Student: The target is the Lj965 prophage Cro-repressor from Enterococcaceae: MYQVNLELIKERRKTKGYSLKKMSDLMGFNDKAKYYRRETGEYNFKPEELPYLAKLLDIPLAKIFTHKVSKIETFDKERRNTK

The starting nanobody, numbered sequentially, is: QVKLQESGGGLVQPGGSLRLSCASSVPLSDFLEMGWYRQAPGKQRELVAGIVDEDRTKYADSVKGRFTISRDDAKNTVFLQMNSLTTEDTAVYYCNAKLEVYLDVYDYWGQGTQVTVSS

Predicted starting complex, target first:
């Protein structure tokens, strides 16, 4: 199964010297938490965001995905105060 | 230096309520996220609730519908309202905040506050 290679993305962002705020600005997000939650896997990157992300970080688009049983967990948690 | 100070823990009967507070030495907007974790004897520390802002909260399944996380930016304080408490909620509760420093994200922890639910 393939999934977004979040570890590679994180490593390349740090190599480029981009803070989470800088990445949010470059991606057109309105706050640093939006990029952070994507990079940790709490939220998924939208498909249309990945080509640009790869370009920003000099990652070949083919390497954005990894084929593994990932330590990255997909959490489907709704954060609403309802029962 | 970031400091987090919990308060509001104590002894309560099953079915009762408590409200925990976590005061921060810096503005809450500096953090990527804040939250509450708990650790019961012999168990690993677990996430209870997290908050970025009023629209972005998350809860452990075991506390959904009973606990509410909130924040008051003017007071630099995050709260955990705990209702319908059971003995399974007995634990030390820790405030957590995540902050980026020099491209790395660090966790900051309070000292913990004991919550004991006992008849």
């Amino acid at each position: 199964m393939y999934q977004v290679n979040l570890e590679l993305i994180k490593e390349r962002r740090k190599t480029k010297g981009y803070s989470l705020k800088k990445m949010s600005d470059l991606m057109g997000f309105n706050d640093k938490a939006k990029y952070y939650r994507r990079e940790t896997g709490e939220y998924n990157f939208k498909p249309e965001e990945l080509p640009y992300l790869a370009k920003l970080l000099d990652i070949p688009l083919a390497k954005i995905f990894t084929h593994k049983v990932s330590k990255i967990e997909t959490f489907d948690k709704e954060r609403r105060n309802t029962k | 230096q970031v400091k987090l100070q919990e308060s509001g823990g104590g002894l309560v009967q099953p079915g009762g309520s408590l409200r925990l507070s976590c005061a921060s030495s810096v503005p809450l907007s500096d953090f990527l996220e804040m939250g509450w974790y708990r650790q019961a004897p012999g168990k690993q520390r677990e996430l209870v609730a997290g908050i970025v802002d009023e629209d972005r909260t998350k809860y452990a399944d075991s506390v959904k519908g009973r606990f509410t996380i909130s924040r008051d930016d003017a007071k630099n304080t995050v709260f955990l309202q705990m209702n319908s408490l059971t003995t399974e909620d007995t634990a030390v509760y820790y405030c957590n905040a995540k902050l980026e420093v020099y491209l790395d994200v660090y966790d900051y922890w309070g000292q913990g506050t004991q919550v004991t639910v006992s008849s």

Tutor: All structures and outcomes here come from prediction, with no binding measured.

Student: Would ordering Y59V with V105M give me a better binder?

Tutor: No, a far worse one is predicted. In CDR3, methionine rests against target Y36 as valine did, while position 59 in CDR2 has no stable contact either way. The binder shifts, and its D30 and L32 leave target K32. Either swap could be responsible, and the starting sequence remains the working design.

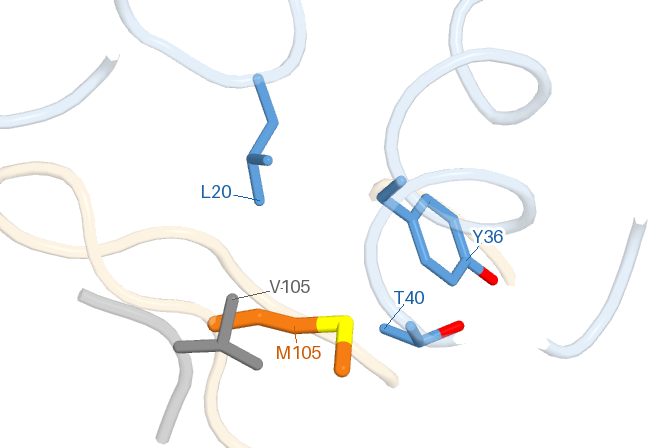
V105M near target L20, Y36 and T40, with the old side chain gray, the new one orange and target residues blue. Only one of the repeated predictions is pictured each time, with dashes for its possible hydrogen bonds; the description keeps to bonds found in a majority of the models.

Student: Is V101P with Y102D an upgrade?

Tutor: No, a predicted downgrade. Neither CDR3 position holds the target before or after, so contacts don't explain it. Proline restricts the backbone and might strain the loop.

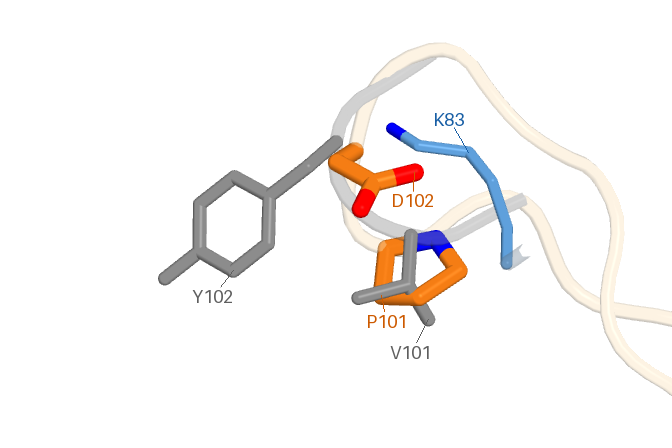
V101P and Y102D, with target K83.

Student: Explain what D30Q with R56Y does to binding.

Tutor: It impairs binding in the prediction. In CDR1, position 30 loses its backbone hydrogen bond to target K32. In CDR2, tyrosine hydrogen-bonds to target R37 and E42 and removes a repulsion with R37, but forfeits arginine's salt bridge to target D31. The losses apparently outweigh the gains.

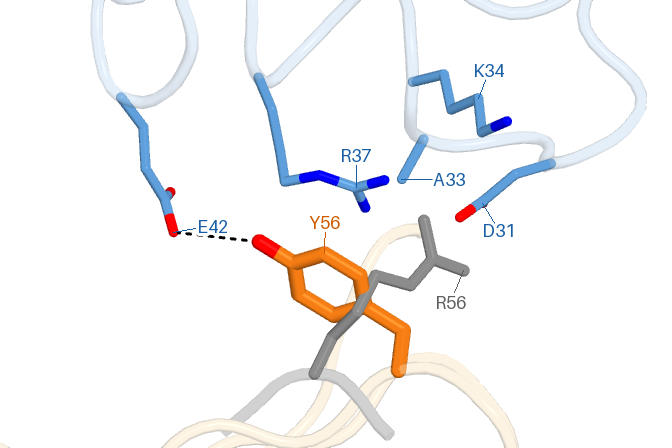
R56Y with target D31, A33, K34, R37 and E42.

Student: Does E54S with D107E favour binding or disfavour it?

Tutor: Favours it, as modelled, so both swaps enter the working design. Glutamate 54 in CDR2 had no lasting contact, whereas serine hydrogen-bonds to target D31. A small neutral donor plausibly suits that acid better than another negative charge. The pose moves, and binder E33 gains a salt bridge to target R37 while binder R56 loses its own to D31. Position 107 in CDR3 shows no firm contact, though its contribution can't be separated.

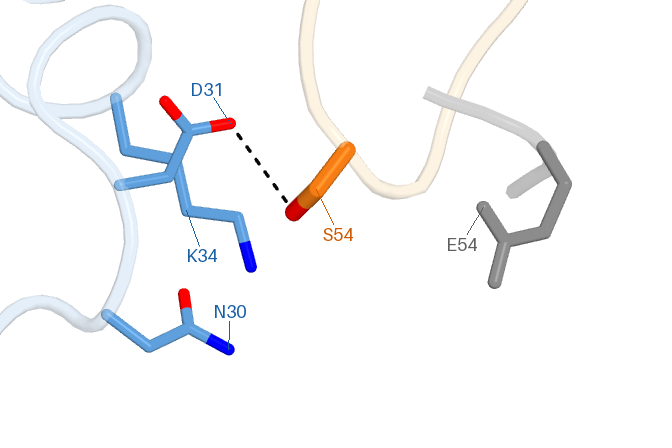
E54S with target N30, D31 and K34, the old binder laid onto the new pose.

Student: Would ordering M34I with V52F improve on that?

Tutor: Yes, a better binder is expected, and both are carried forward. Valine 52 in CDR2 only grazed target A33 and R37. Phenylalanine lies against R37, a good partner for an aromatic ring, and adds a backbone hydrogen bond to it. Binder D53 also reaches target Y43. Position 34 in CDR1 stays off the target, so any effect there is probably internal.

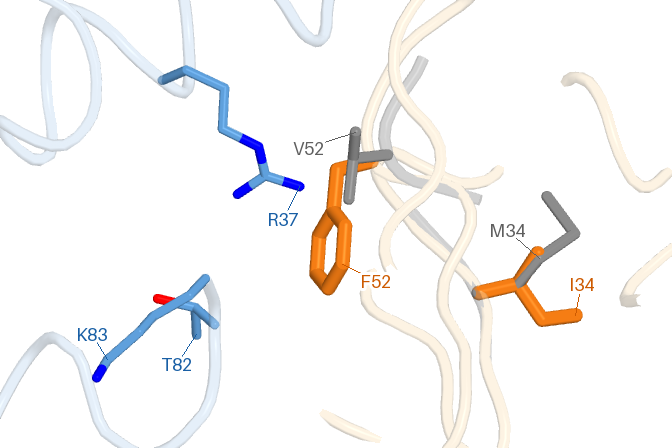
V52F and M34I with target R37, T82 and K83, the old binder laid onto the new pose.

Student: Is D30T with L32F an upgrade?

Tutor: No, it is computed to be a downgrade. In CDR1, phenylalanine keeps leucine's contacts with target L20, K32 and Y36 and adds A33. But the binder moves, losing backbone hydrogen bonds from positions 29 and 30 to target K32 and from F52 to target R37. The ring may be too bulky, or the aspartate may be missed.

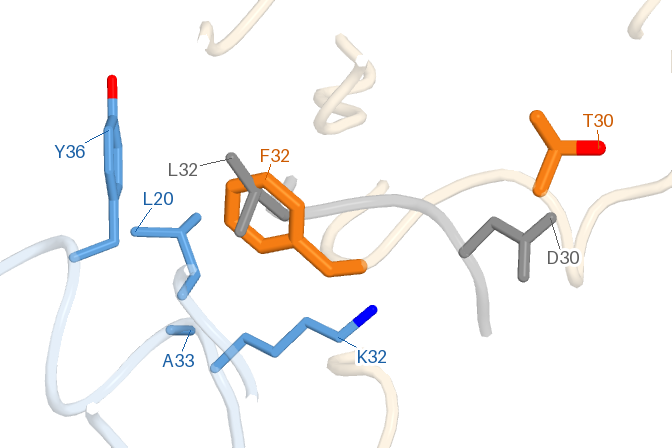
L32F and D30T with target L20, K32, A33 and Y36.

Student: What does D53F with R56D do to binding?

Tutor: It severely impairs predicted binding. Phenylalanine 53 trades aspartate's hold on target K34 and Y43 for contact with D31 and K32. Aspartate 56 pairs with target R37 but gives up arginine's links to E42 and Y43. In the shifted pose, binder E33 loses its salt bridge to R37, so the new pairing seems only to replace an old one.

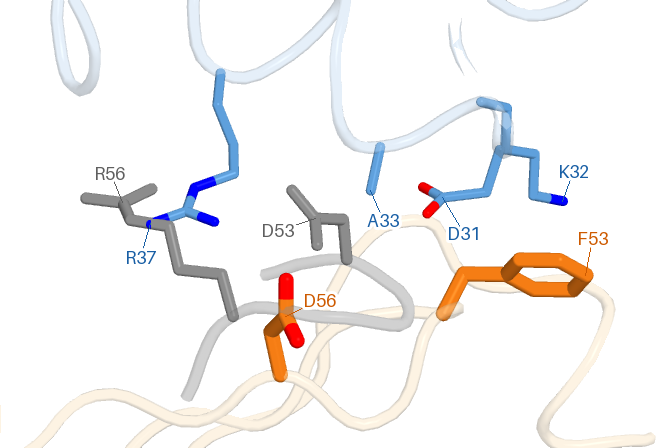
D53F and R56D with target D31, K32, A33 and R37, the old binder laid onto the new pose.

Student: Do I34M, F52V and V101P together favour binding?

Tutor: They strongly disfavour it in the model. Valine 52 keeps the backbone hydrogen bond to target R37 but loses the ring's packing, and binder L103 slips off target S19. Positions 34 and 101 remain out of contact. This undoes an earlier gain and adds a proline, and both may cost something.

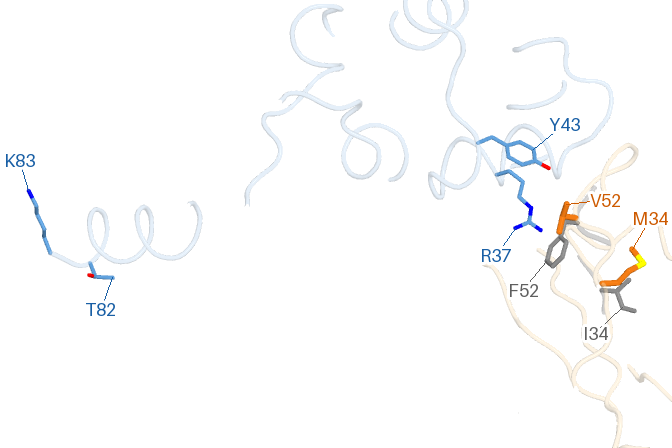
F52V and I34M with target R37, Y43, T82 and K83.

Student: Would ordering S29I with D104E give me a better binder?

Tutor: No, an equivalent one is predicted, so the working design stands. In CDR3, glutamate preserves the salt bridge to target K14, suggesting that charge matters more than length. In CDR1, isoleucine only brushes target K32, losing serine's backbone hydrogen bond at no evident net cost.

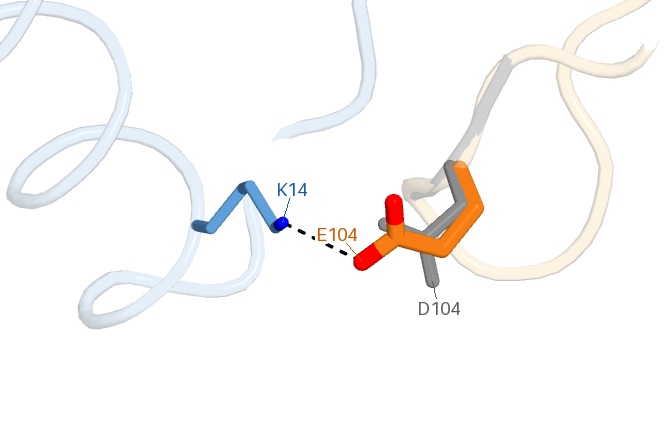
D104E with target K14.

Student: Is L32F with E33I an upgrade?

Tutor: No, a downgrade by prediction. Isoleucine touches target A33 and Y36 but cannot keep glutamate's salt bridge to R37. Phenylalanine again adds target A33, and again the binder shifts and loses backbone hydrogen bonds to target K32 and R37. That repetition casts suspicion on the ring, though it never appears alone.

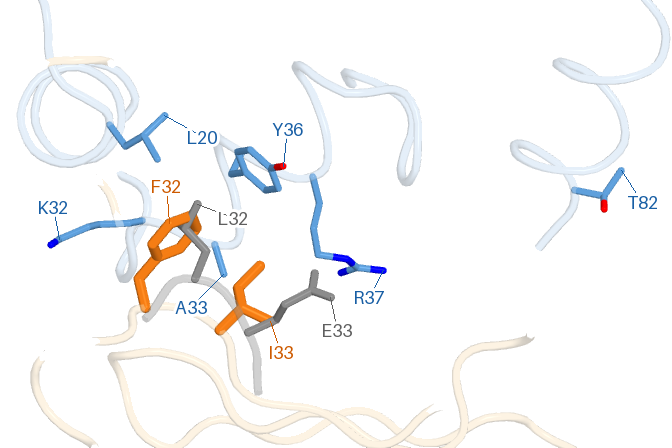
L32F and E33I with target L20, K32, A33, Y36, R37 and T82.

Student: Explain the effect of F52I, S54E and E107D.

Tutor: Modelled binding is greatly impaired. Isoleucine 52 touches target A33 and R37 without the backbone hydrogen bond. Glutamate 54 abandons serine's hydrogen bonds to target D31, perhaps repelled by it, and position 107 loses only a glancing contact with target R80. The pose shifts, and new salt bridges from binder R56 and K58 don't compensate.

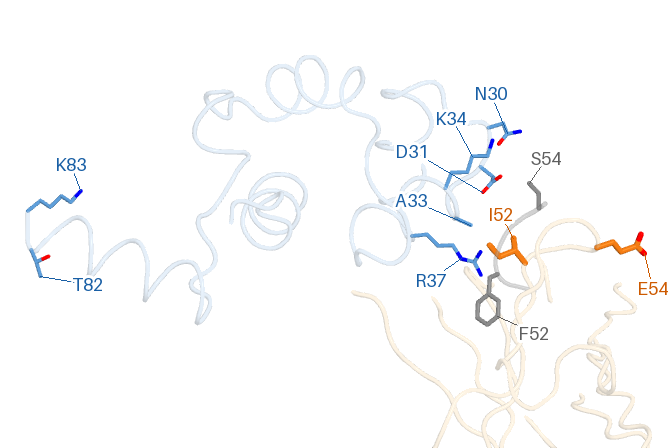
F52I and S54E with target N30, D31, A33, K34, R37, T82 and K83.

Student: Do L32Q, K58Y and D104E favour binding or disfavour it?

Tutor: The prediction disfavours them heavily. Glutamine 32 keeps target L20 and Y36 but loses K32, and as the binder moves, its F52 loses the hydrogen bond to target R37. Position 58 makes no steady contact either way, and D104E, tolerated earlier, still pairs with target K14. A polar amide on a greasy patch is the likeliest cause, though unproven.

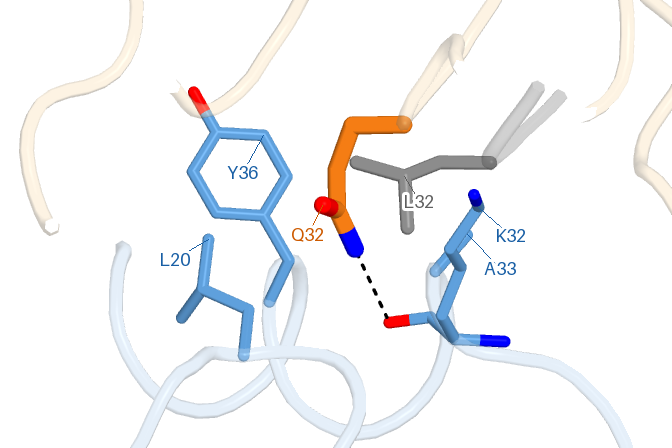
L32Q with target L20, K32, A33 and Y36.

Student: Would ordering E33Y with R56D get me something better?

Tutor: No, expect a much worse binder. Tyrosine 33 finds no stable partner in place of glutamate's salt bridge to target R37. Aspartate 56 takes up R37 but loses target E42 and Y43. The pose changes, and binder D53 lets go of target K34. Both variants carrying R56D fare badly despite its attractive charge.

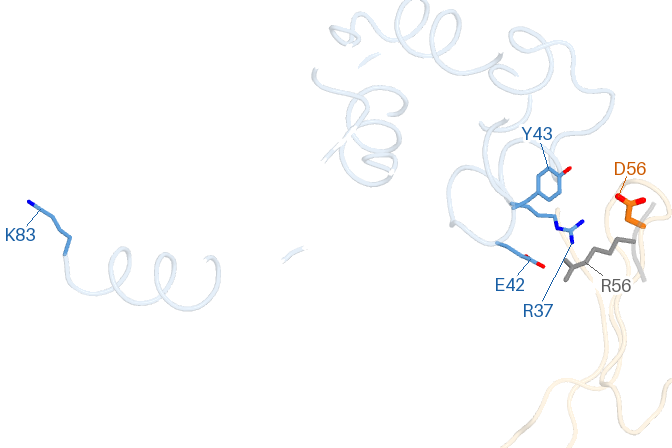
R56D with target R37, E42, Y43 and K83.

Student: Is V105W with E107Q an upgrade?

Tutor: No, the model calls it a downgrade. Tryptophan spreads beyond target Y36 onto L20 and T40, and glutamine meets target T82. Meanwhile binder D53 loses target Y43, and binder E33 no longer lies against R37. Added bulk in CDR3 may cost fit elsewhere, although the lost charge could also matter.

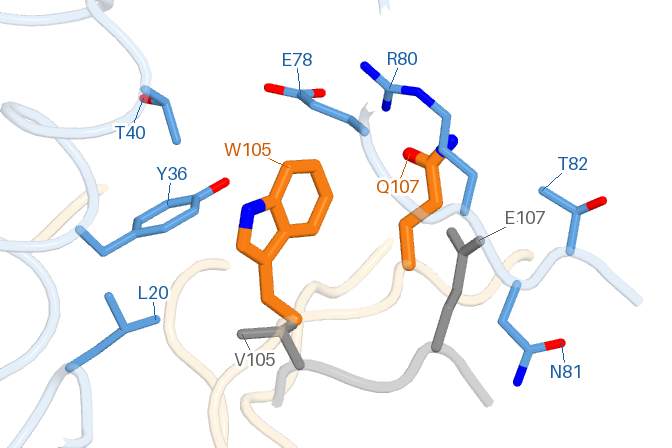
V105W and E107Q with target L20, Y36, T40, E78, R80, N81 and T82.

Student: What does D55S with E107D do to binding?

Tutor: It impairs computed binding. Aspartate 55 in CDR2 formed a salt bridge with target K34, which neutral serine cannot replace, while position 107 loses just its faint touch on target R80. The binder shifts, parting its L32 from target L20 and its E33 from R37. The lost charge pair is the more natural explanation.

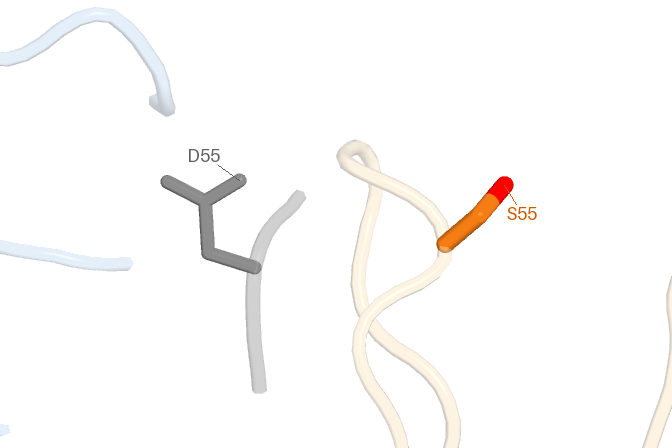
D55S, with the old binder laid onto the new pose and no target residue close enough to draw.

Student: Do E33T, R56Y and Y102D favour binding or disfavour it?

Tutor: They favour it in the prediction, and all three join the working design. Threonine 33 gives up the salt bridge to target R37, but binder D53 takes it over, leaving target Y43. Tyrosine 56 lies against R37, removing arginine's repulsion at the price of its links to target E42 and Y43. Position 102 stays out of contact. R56Y and Y102D each appeared in a poorer variant, so their value seems to depend on context.

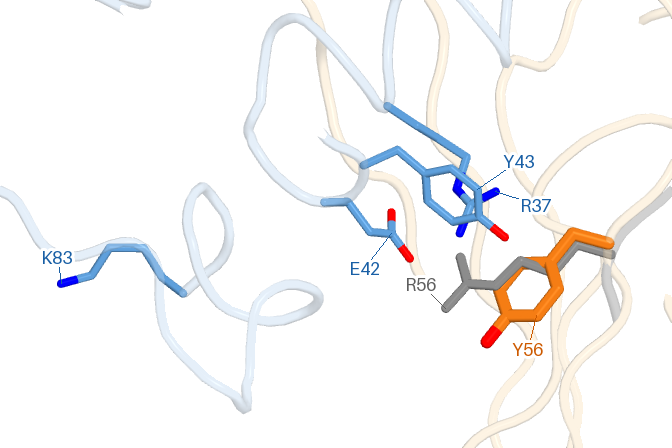
R56Y with target R37, E42, Y43 and K83.

Student: Would ordering S54N, D104M and V105A give me a better binder?

Tutor: No, a far worse one is predicted, with no reliable placement on the target. The old residues hydrogen-bonded to target D31, paired with K14 and rested on Y36, respectively. Disturbing them together may remove too much support, but the new contacts can't be read.

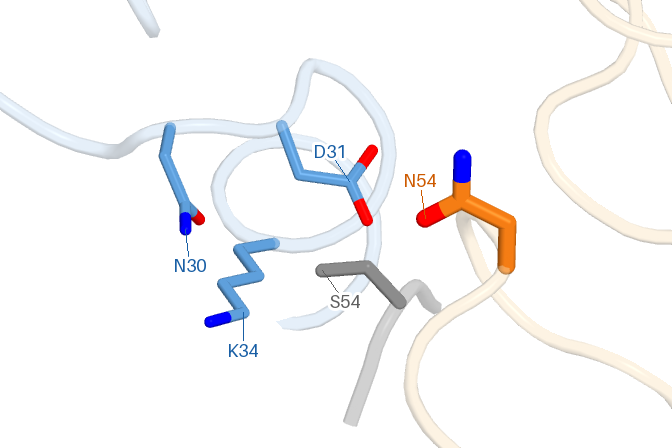
S54N with target N30, D31 and K34, the variant laid onto the earlier design's pose.

Student: Which design comes out best, and what does this target want?

Tutor: The best carries E33T, M34I, V52F, E54S, R56Y, Y102D and D107E. It has a confidently modelled interface and is predicted to bind far better than the start: QVKLQESGGGLVQPGGSLRLSCASSVPLSDFLTIGWYRQAPGKQRELVAGIFDSDYTKYADSVKGRFTISRDDAKNTVFLQMNSLTTEDTAVYYCNAKLEVDLDVYEYWGQGTQVTVSS

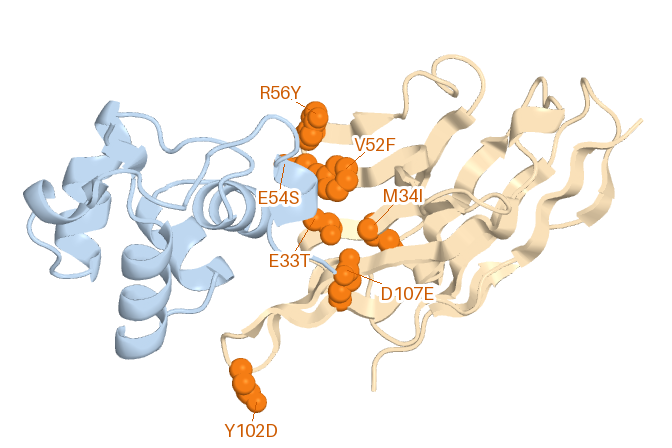
The final complex, with the target pale blue, the binder pale orange and side chains that differ from the start as orange spheres.

Tutor: The predictions favour acids facing the target's positive charges: binder D53 for R37, D55 for K34, E100 for R13, and either acid at 104 for K14. Target D31 suits a small hydrogen-bond donor, binder S54, and target R37 accommodates the ring of binder Y56. Phenylalanine is favoured at binder position 52, though it shows no steady contact in the final complex.

Around target L20 and Y36, they favour moderate hydrophobic side chains, binder L32 and V105, with binder D30 holding target K32 through a backbone hydrogen bond. Binder K98 on target Y36 and L103 on target K14, G17 and S19 also contribute contacts, but like E100 they are never varied.

They argue against extra bulk at binder positions 32 and 105, a polar residue at 32, an acid at 54 or 56, proline at 101, and removing the acids at 30 or 55. Because the swaps come in groups, each preference remains an inference.